Target, a DUF2384 domain-containing protein from the Alteromonas/Salinimonas group: MQAVTELASSNAASKSLHVAVNILTKWKATTEQMATILGVSTASINRAKRKGTVSLSRDQLDRVSYILNMHAALRTVFDNPENVYGFVRKRNHNPFFNGATPFDLMVQGSMATLYEVFKRVDGLRGAQW

Starting minibinder: NEDEFDERFLKAFMIGIVEMFQEAKDEEEALDIADDFSSELIKKVLERYEKKLSKKIYEAVKKRVYN

Backbone model:
Amino acid sequence: MQAVTELASSNAASKSLHVAVNILTKWKATTEQMATILGVSTASINRAKRKGTVSLSRDQLDRVSYILNMHAALRTVFDNPENVYGFVRKRNHNPFFNGATPFDLMVQGSMATLYEVFKRVDGLRGAQW
Amino acid sequence: NEDEFDERFLKAFMIGIVEMFQEAKDEEEALDIADDFSSELIKKVLERYEKKLSKKIYEAVKKRVYN
């Protein structure tokens, strides 16, 4: 109960953004690319890096959730950090990616595109039920 | 609303914290990380993800949050 209450009541949005920024750093995103992916300002990214308080809209929290869940899916599927953090940077032959990398699509900034990338990465978990 | 903190989000959030512990260069950095979150959340991380943490980091963080 307390952990759930902590997430709901004590800067959970700011803490989750900080965790998401850490993941995006491992994916080699620039500050501007992080801002574009998450739909926030670069100032908000910099505040998250310094563990500062950030207010996020529901849509921005959903984007954070997609990043957290993509990372979790990759960690479930791969044991090797190089694969966990390399997957989004490799060209993908799935028709949706059409030879682009998942990261290329993520940096377009569209919520719809980010969601579709998330869905396909998350689907990797289903193969290991 | 409680939907924003469903079990799936919580699990993904905790796995992200595990990554931060795995990046920590020493016990001091790991304790700084642990201090940024509630003791209850860190206890859950330790319970579920002990095998993902070095023994040194695990023991230091455990001592901090159970004391």

Every structure and effect described here was computed rather than measured.

## Mutant 1: position 4

Judged against the starting design, the p.Glu4Ser mutant's predicted hold on the target was neither firmer nor looser. Neither glutamate nor serine made steady contact from this spot in the binder's first helix. The starting design remained the incumbent, the best so far.

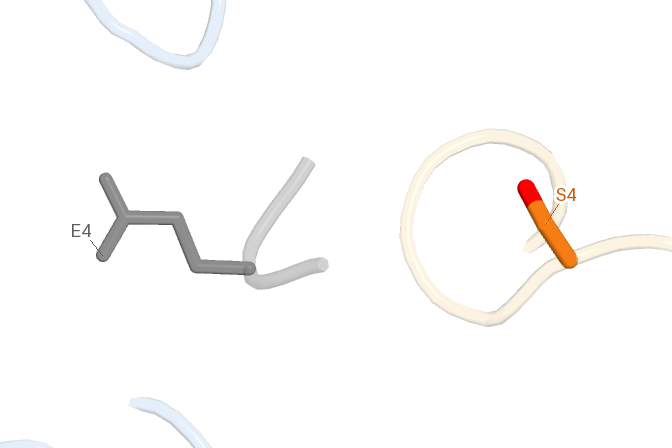
The p.Glu4Ser swap, old binder laid onto the new pose, with the old side chain gray, the new orange and no target residue (otherwise blue) close enough to draw. Here and below, any dashes link polar atoms that lie close in one sampled model; only those that persist from model to model count as bonds in the text.

## Mutant 2: positions 4, 9 and 40

Combining p.Glu4Arg, p.Phe9Gly and p.Glu40Asp looked like a large step backward in predicted binding, and no reliable pose emerged. Neither glutamate had made steady contact, whereas Phe9 had rested against the target's Ser65 and Leu68. Glycine removes that surface and can destabilize a helix, but no swap could be blamed individually.

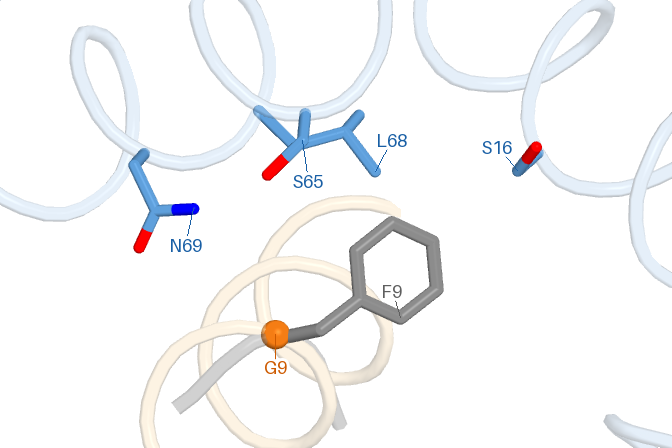
The p.Phe9Gly swap, laid onto the earlier pose, with target Ser16, Ser65, Leu68 and Asn69.

## Mutant 3: position 16

With p.Gly16Leu, predicted binding weakened sharply, leaving the binder's placement uncertain. Gly16, in the first helix, had only grazed the target's Val19 and His71. The helix probably lay too close to the target there to accommodate leucine.

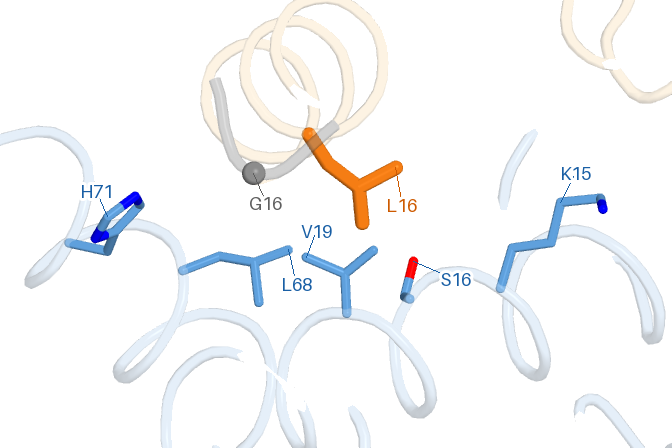
The p.Gly16Leu swap with target Lys15, Ser16, Val19, Leu68 and His71.

## Mutant 4: position 36

The p.Asp36Thr mutant's modelled engagement with the target intensified, and it became the incumbent. Asp36, in the second helix, had formed a salt bridge with target Lys51 and a backbone hydrogen bond to target Lys15. Threonine packed against both lysines and hydrogen-bonded to Lys51, while binder Glu23 lost its hydrogen bond to target Asn22. A methyl group beside a hydroxyl may suit lysine's combination of hydrocarbon stem and charged tip.

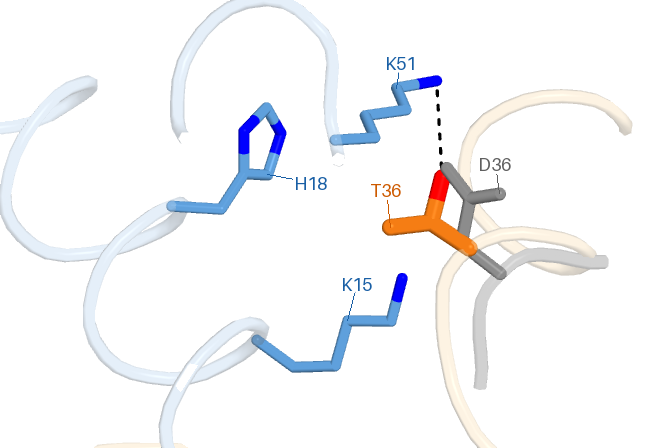
The p.Asp36Thr swap with target Lys15, His18 and Lys51.

## Mutant 5: position 9

Set against the incumbent, p.Phe9Leu left the predicted grip about the same and was not kept. Leucine retained phenylalanine's contacts with target Leu7, Ser65 and Leu68, losing only Ser16. An aromatic ring appeared unnecessary here.

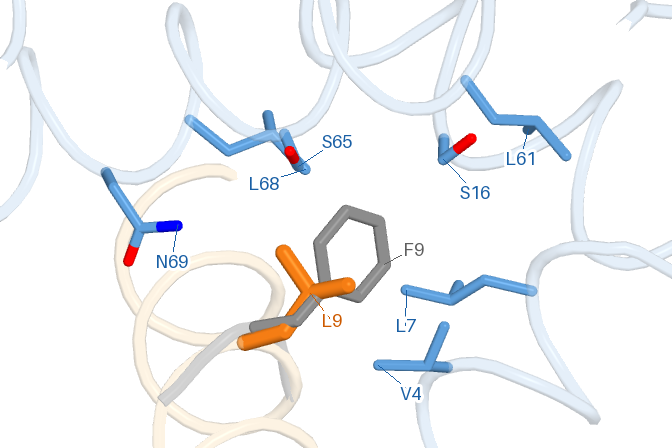
The p.Phe9Leu swap with target Val4, Leu7, Ser16, Leu61, Ser65, Leu68 and Asn69.

## Mutant 6: position 15

The p.Ile15Lys mutant looked like a major setback in the prediction, with no dependable docking arrangement. Ile15, in the first helix, had sat against target Ala72. Lysine probably brought an unwelcome charge to this nonpolar contact, near the target's positive Arg75 and Arg125.

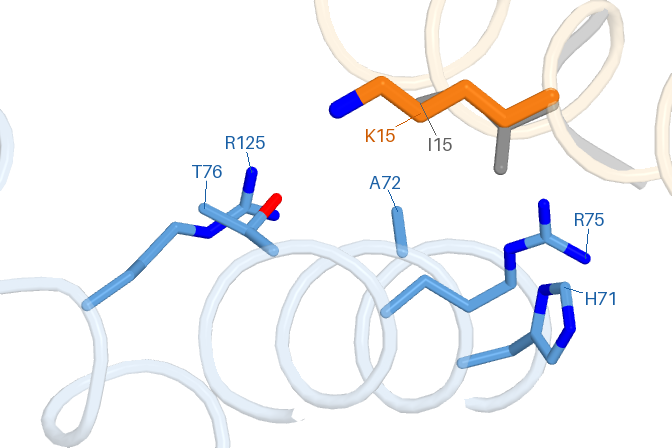
The p.Ile15Lys swap, laid onto the earlier pose, with target His71, Ala72, Arg75, Thr76 and Arg125.

## Mutant 7: positions 8, 13 and 18

With p.Arg8Met, p.Phe13Ala and p.Val18Ala together, computed binding fell steeply and the pose became unreliable. Arg8 had paired with target Asp122, although close to the like-charged Arg125. Phe13 had covered target Leu7, Lys15, Ser16 and Val19, while Val18 had just brushed target Arg75. Removing both a salt bridge and a broad nonpolar contact from the first helix was plausibly costly, though their shares were unknown.

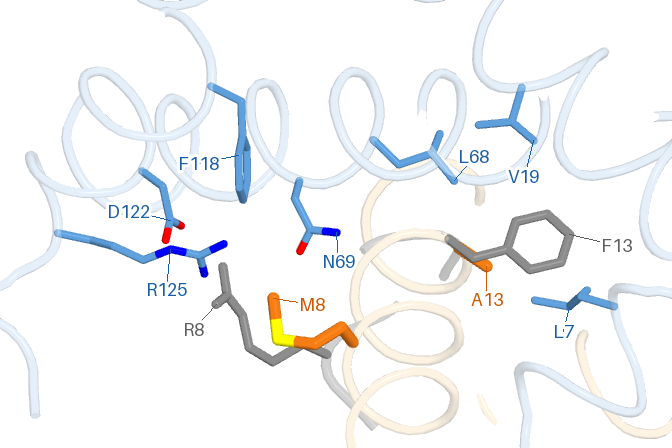
The p.Phe13Ala and p.Arg8Met swaps, laid onto the earlier pose, with target Leu7, Val19, Leu68, Asn69, Phe118, Asp122 and Arg125.

## Mutant 8: position 10

The p.Leu10Asp mutant's predicted engagement faded markedly. Leu10 had scarcely reached target Ala3, and aspartate made no steady contact. Yet the pose shifted: binder Phe9 left target Ser16, and binder Phe13 met target Leu68. Aspartate, charged and poor at forming helices, may have disturbed the first helix or its seating.

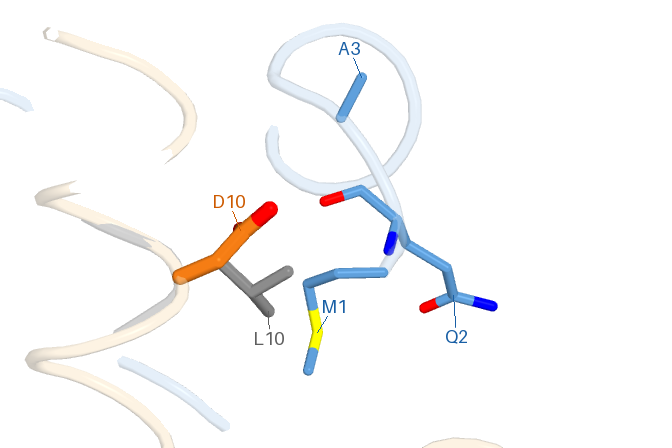
The p.Leu10Asp swap with target Met1, Gln2 and Ala3.

## Mutant 9: position 36

Judged against the incumbent, the p.Thr36Ser mutant's computed hold was far looser. Serine still touched and hydrogen-bonded to target Lys51, but exchanged packing against target Lys15 for a backbone hydrogen bond. Binder Phe13 also gained contact with target Leu68. Threonine's methyl group seemed to matter, although these modest changes did not explain so large a drop.

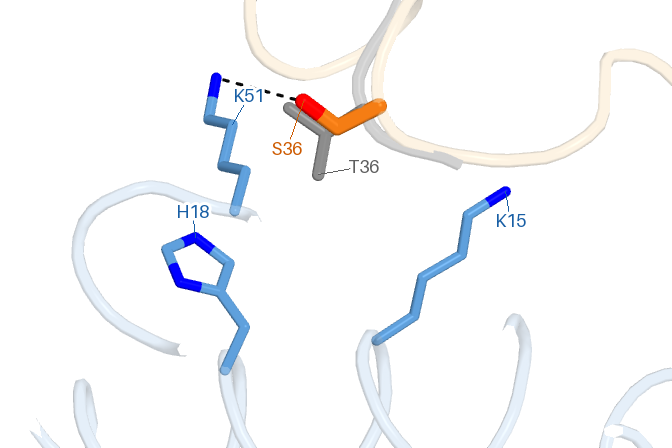
The p.Thr36Ser swap with target Lys15, His18 and Lys51.

## Mutant 10: position 19

The p.Glu19Asp mutant looked like an improvement in predicted binding and became the incumbent. Like glutamate, this first-helix aspartate formed salt bridges with target Lys26 and Arg75, touched His71 and hydrogen-bonded to Tyr85. Only the packing against Tyr85 disappeared. No new contact explained the gain, but a shorter, less flexible side chain may have held the same network at lower entropic cost.

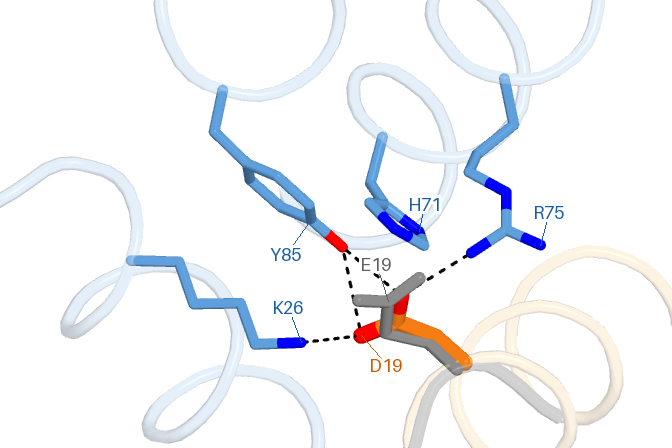
The p.Glu19Asp swap with target Lys26, His71, Arg75 and Tyr85.

## Mutant 11: positions 4, 9 and 15

With p.Glu4Phe, p.Phe9Asp and p.Ile15Leu, modelled binding weakened greatly. Phe4 reached target Leu61, and Leu15 kept the contact with target Ala72. Asp9 gave up packing on target Leu7, Ser16, Leu61, Ser65 and Leu68 for hydrogen bonds to Ser65 and Asn69. Binder Asp6 left target Val4, and binder Thr36 traded packing on target Lys15 for a backbone hydrogen bond. This mutant alone could not show which swap was responsible.

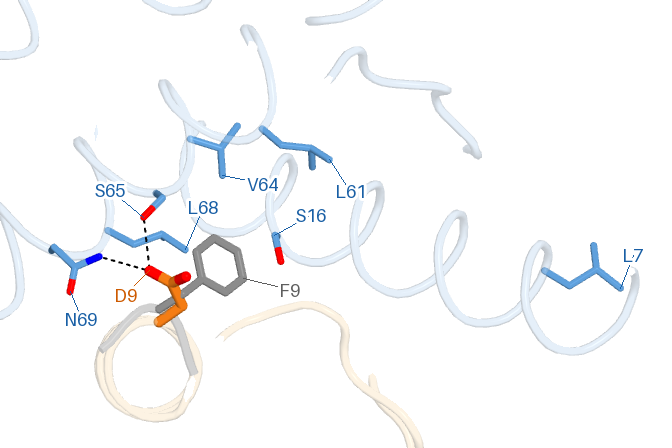
The p.Phe9Asp swap with target Leu7, Ser16, Leu61, Val64, Ser65, Leu68 and Asn69.

## Mutant 12: position 15

With p.Ile15Leu alone, predicted engagement faded. Leucine still met target Ala72, but binder Phe9 lost target Leu61, and binder Thr36 again switched from packing to a backbone hydrogen bond at target Lys15. Moving the side chain's branch point perhaps altered how the helix sat, suggesting that shape mattered as well as hydrophobicity.

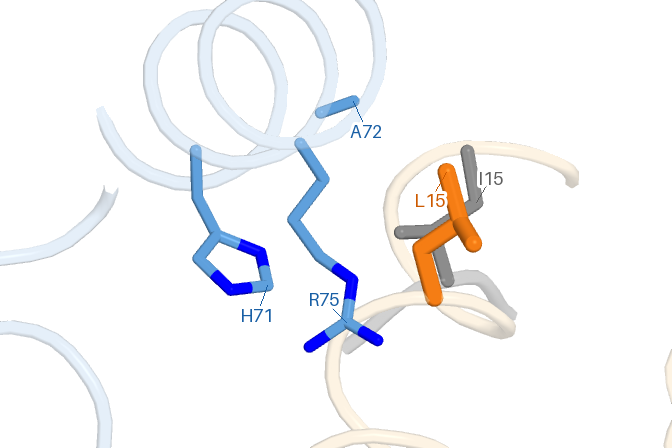
The p.Ile15Leu swap with target His71, Ala72 and Arg75.

## Mutant 13: positions 6, 20 and 23

Beside the incumbent, the mutant carrying p.Asp6Glu, p.Met20Phe and p.Glu23Lys had a much looser predicted hold. Glu6 added contact with target Ala3 and a hydrogen bond to Val4's backbone. Phe20 pressed against target His18, Val19 and Asn22, which methionine had only skimmed. Lys23, however, replaced a salt bridge to target Lys26 with like charges side by side. Binder Phe13 and Thr36 also lost packing on target Leu7 and Lys15, respectively. Repulsion was a plausible cause, but was not isolated.

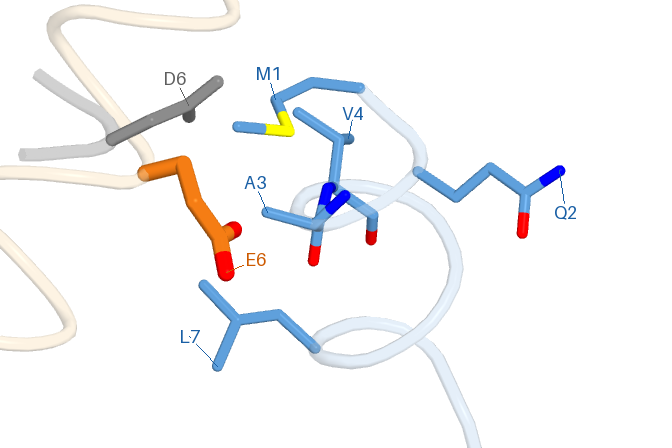
The p.Asp6Glu swap with target Met1, Gln2, Ala3, Val4 and Leu7.

## Mutant 14: position 9

By itself, p.Phe9Asp looked like a wash in the prediction and was not carried forward. Hydrogen bonds to target Ser65 and Asn69 again replaced the ring's packing, apparently compensating for it. Among other shifts, binder Asp19 gained a hydrogen bond to target Asn22. This swap alone therefore could not account for mutant 11.

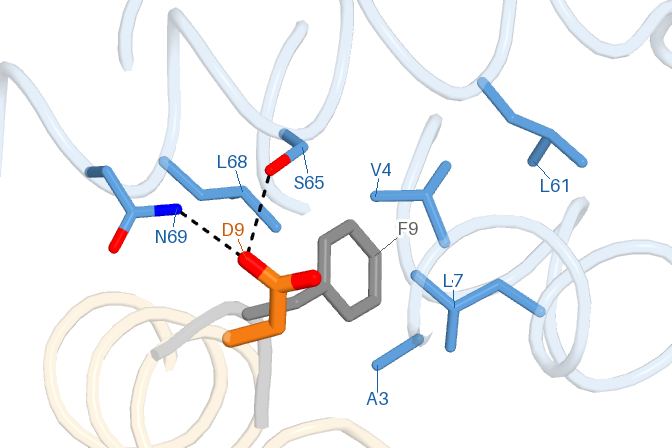
The p.Phe9Asp swap with target Ala3, Val4, Leu7, Leu61, Ser65, Leu68 and Asn69.

## Mutant 15: position 13

With p.Phe13Ile, predicted binding dropped substantially. Isoleucine kept target Ser16 and gained Leu68, but lost Leu7, Lys15 and Val19. Further along, binder Gln22 lost its hydrogen bond to target Arg75, and binder Phe9 left target Leu61. Branching next to the backbone may have fitted poorly here and displaced the helix.

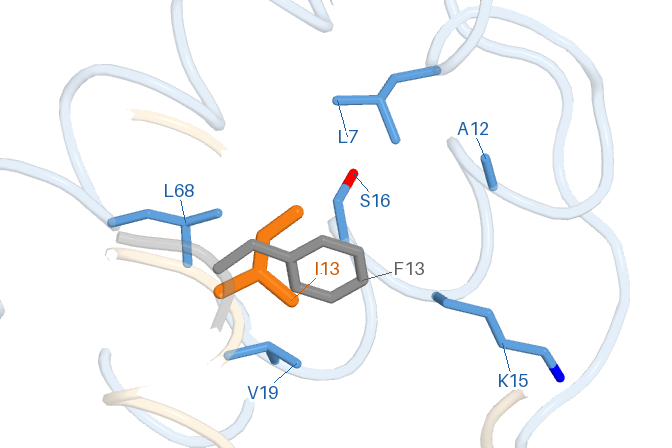
The p.Phe13Ile swap with target Leu7, Ala12, Lys15, Ser16, Val19 and Leu68.

## Mutant 16: positions 13, 23 and 52

With p.Phe13Leu, p.Glu23Asp and p.Lys52Gln, computed engagement intensified, giving a new incumbent. Leu13 gave up target Leu7 and Lys15 and gained Leu68 but, unlike isoleucine, retained Val19 alongside Ser16. Asp23 kept the salt bridge to target Lys26, whose packing contact passed to binder Asp19. In the third helix, Gln52 hydrogen-bonded to target Arg75, where lysine had made no steady contact and might have been repelled. Binder Thr36 stopped packing on target Lys15, so that contact appeared dispensable. No single swap could be credited.

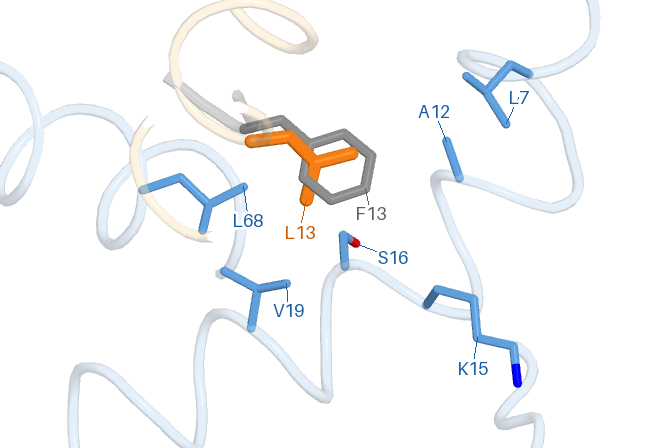
The p.Phe13Leu swap with target Leu7, Ala12, Lys15, Ser16, Val19 and Leu68.

## Mutant 17: position 38

Judged against the incumbent, p.Ser38Asp neither tightened nor loosened the predicted hold, and was not kept. This binder loop position made no steady target contact as either residue, so the added charge apparently had no partner.

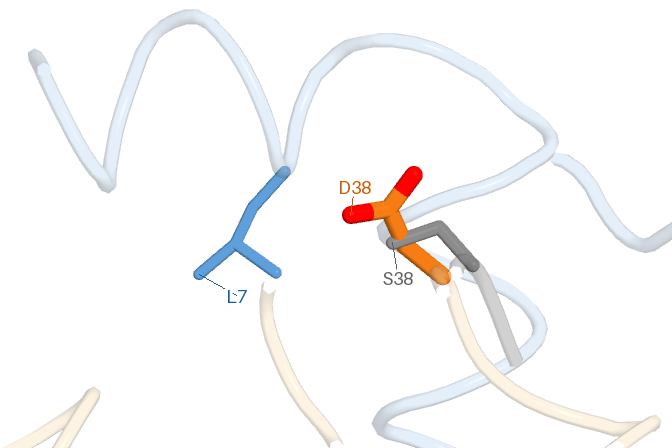
The p.Ser38Asp swap with target Leu7.

## What the predictions favored

Mutant 16 was the best overall, carrying p.Phe13Leu, p.Glu19Asp, p.Glu23Asp, p.Asp36Thr and p.Lys52Gln. Its interface was confidently modelled, and its predicted binding far exceeded the starting design's.

Final sequence: NEDEFDERFLKALMIGIVDMFQDAKDEEEALDIADTFSSELIKKVLERYEKQLSKKIYEAVKKRVYN

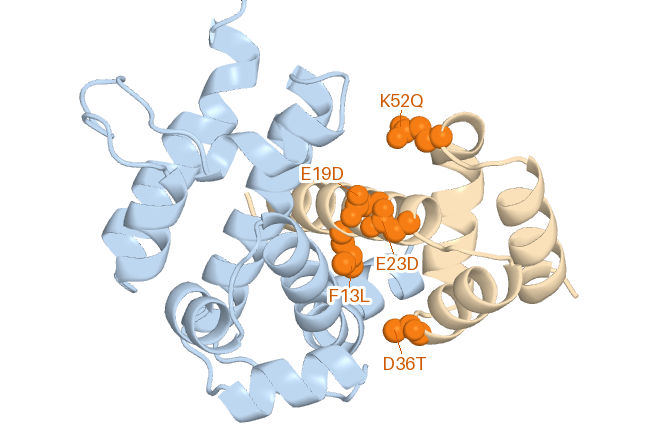
The final complex, target pale blue and binder pale orange, with side chains that differ from the start as orange spheres.

The predictions favored a first helix with closely fitting nonpolar residues: Ile15 against target Ala72, Ala12 against target Leu68 and Asn69, and leucine or phenylalanine at 13 against target Ser16 and Val19. Glycine at 16 and leucine at 10 were best retained. Position 9 accepted either nonpolar packing or hydrogen bonding, and binder Arg8 paired with target Asp122.

The target's basic patch at Lys26 and Arg75 suited acidic and polar partners: binder Asp19 above all, accompanied by Asp23, Gln22 and Gln52. Target Lys51 was best met by binder Thr36, with binder Asp32 supplying a salt bridge and binder Phe37 covering target Lys15 and Val19.

The predictions argued against bulk at binder position 16, aspartate at 10, isoleucine at 13, lysine or leucine at 15, serine at 36 and, less certainly, a positive charge facing target Lys26.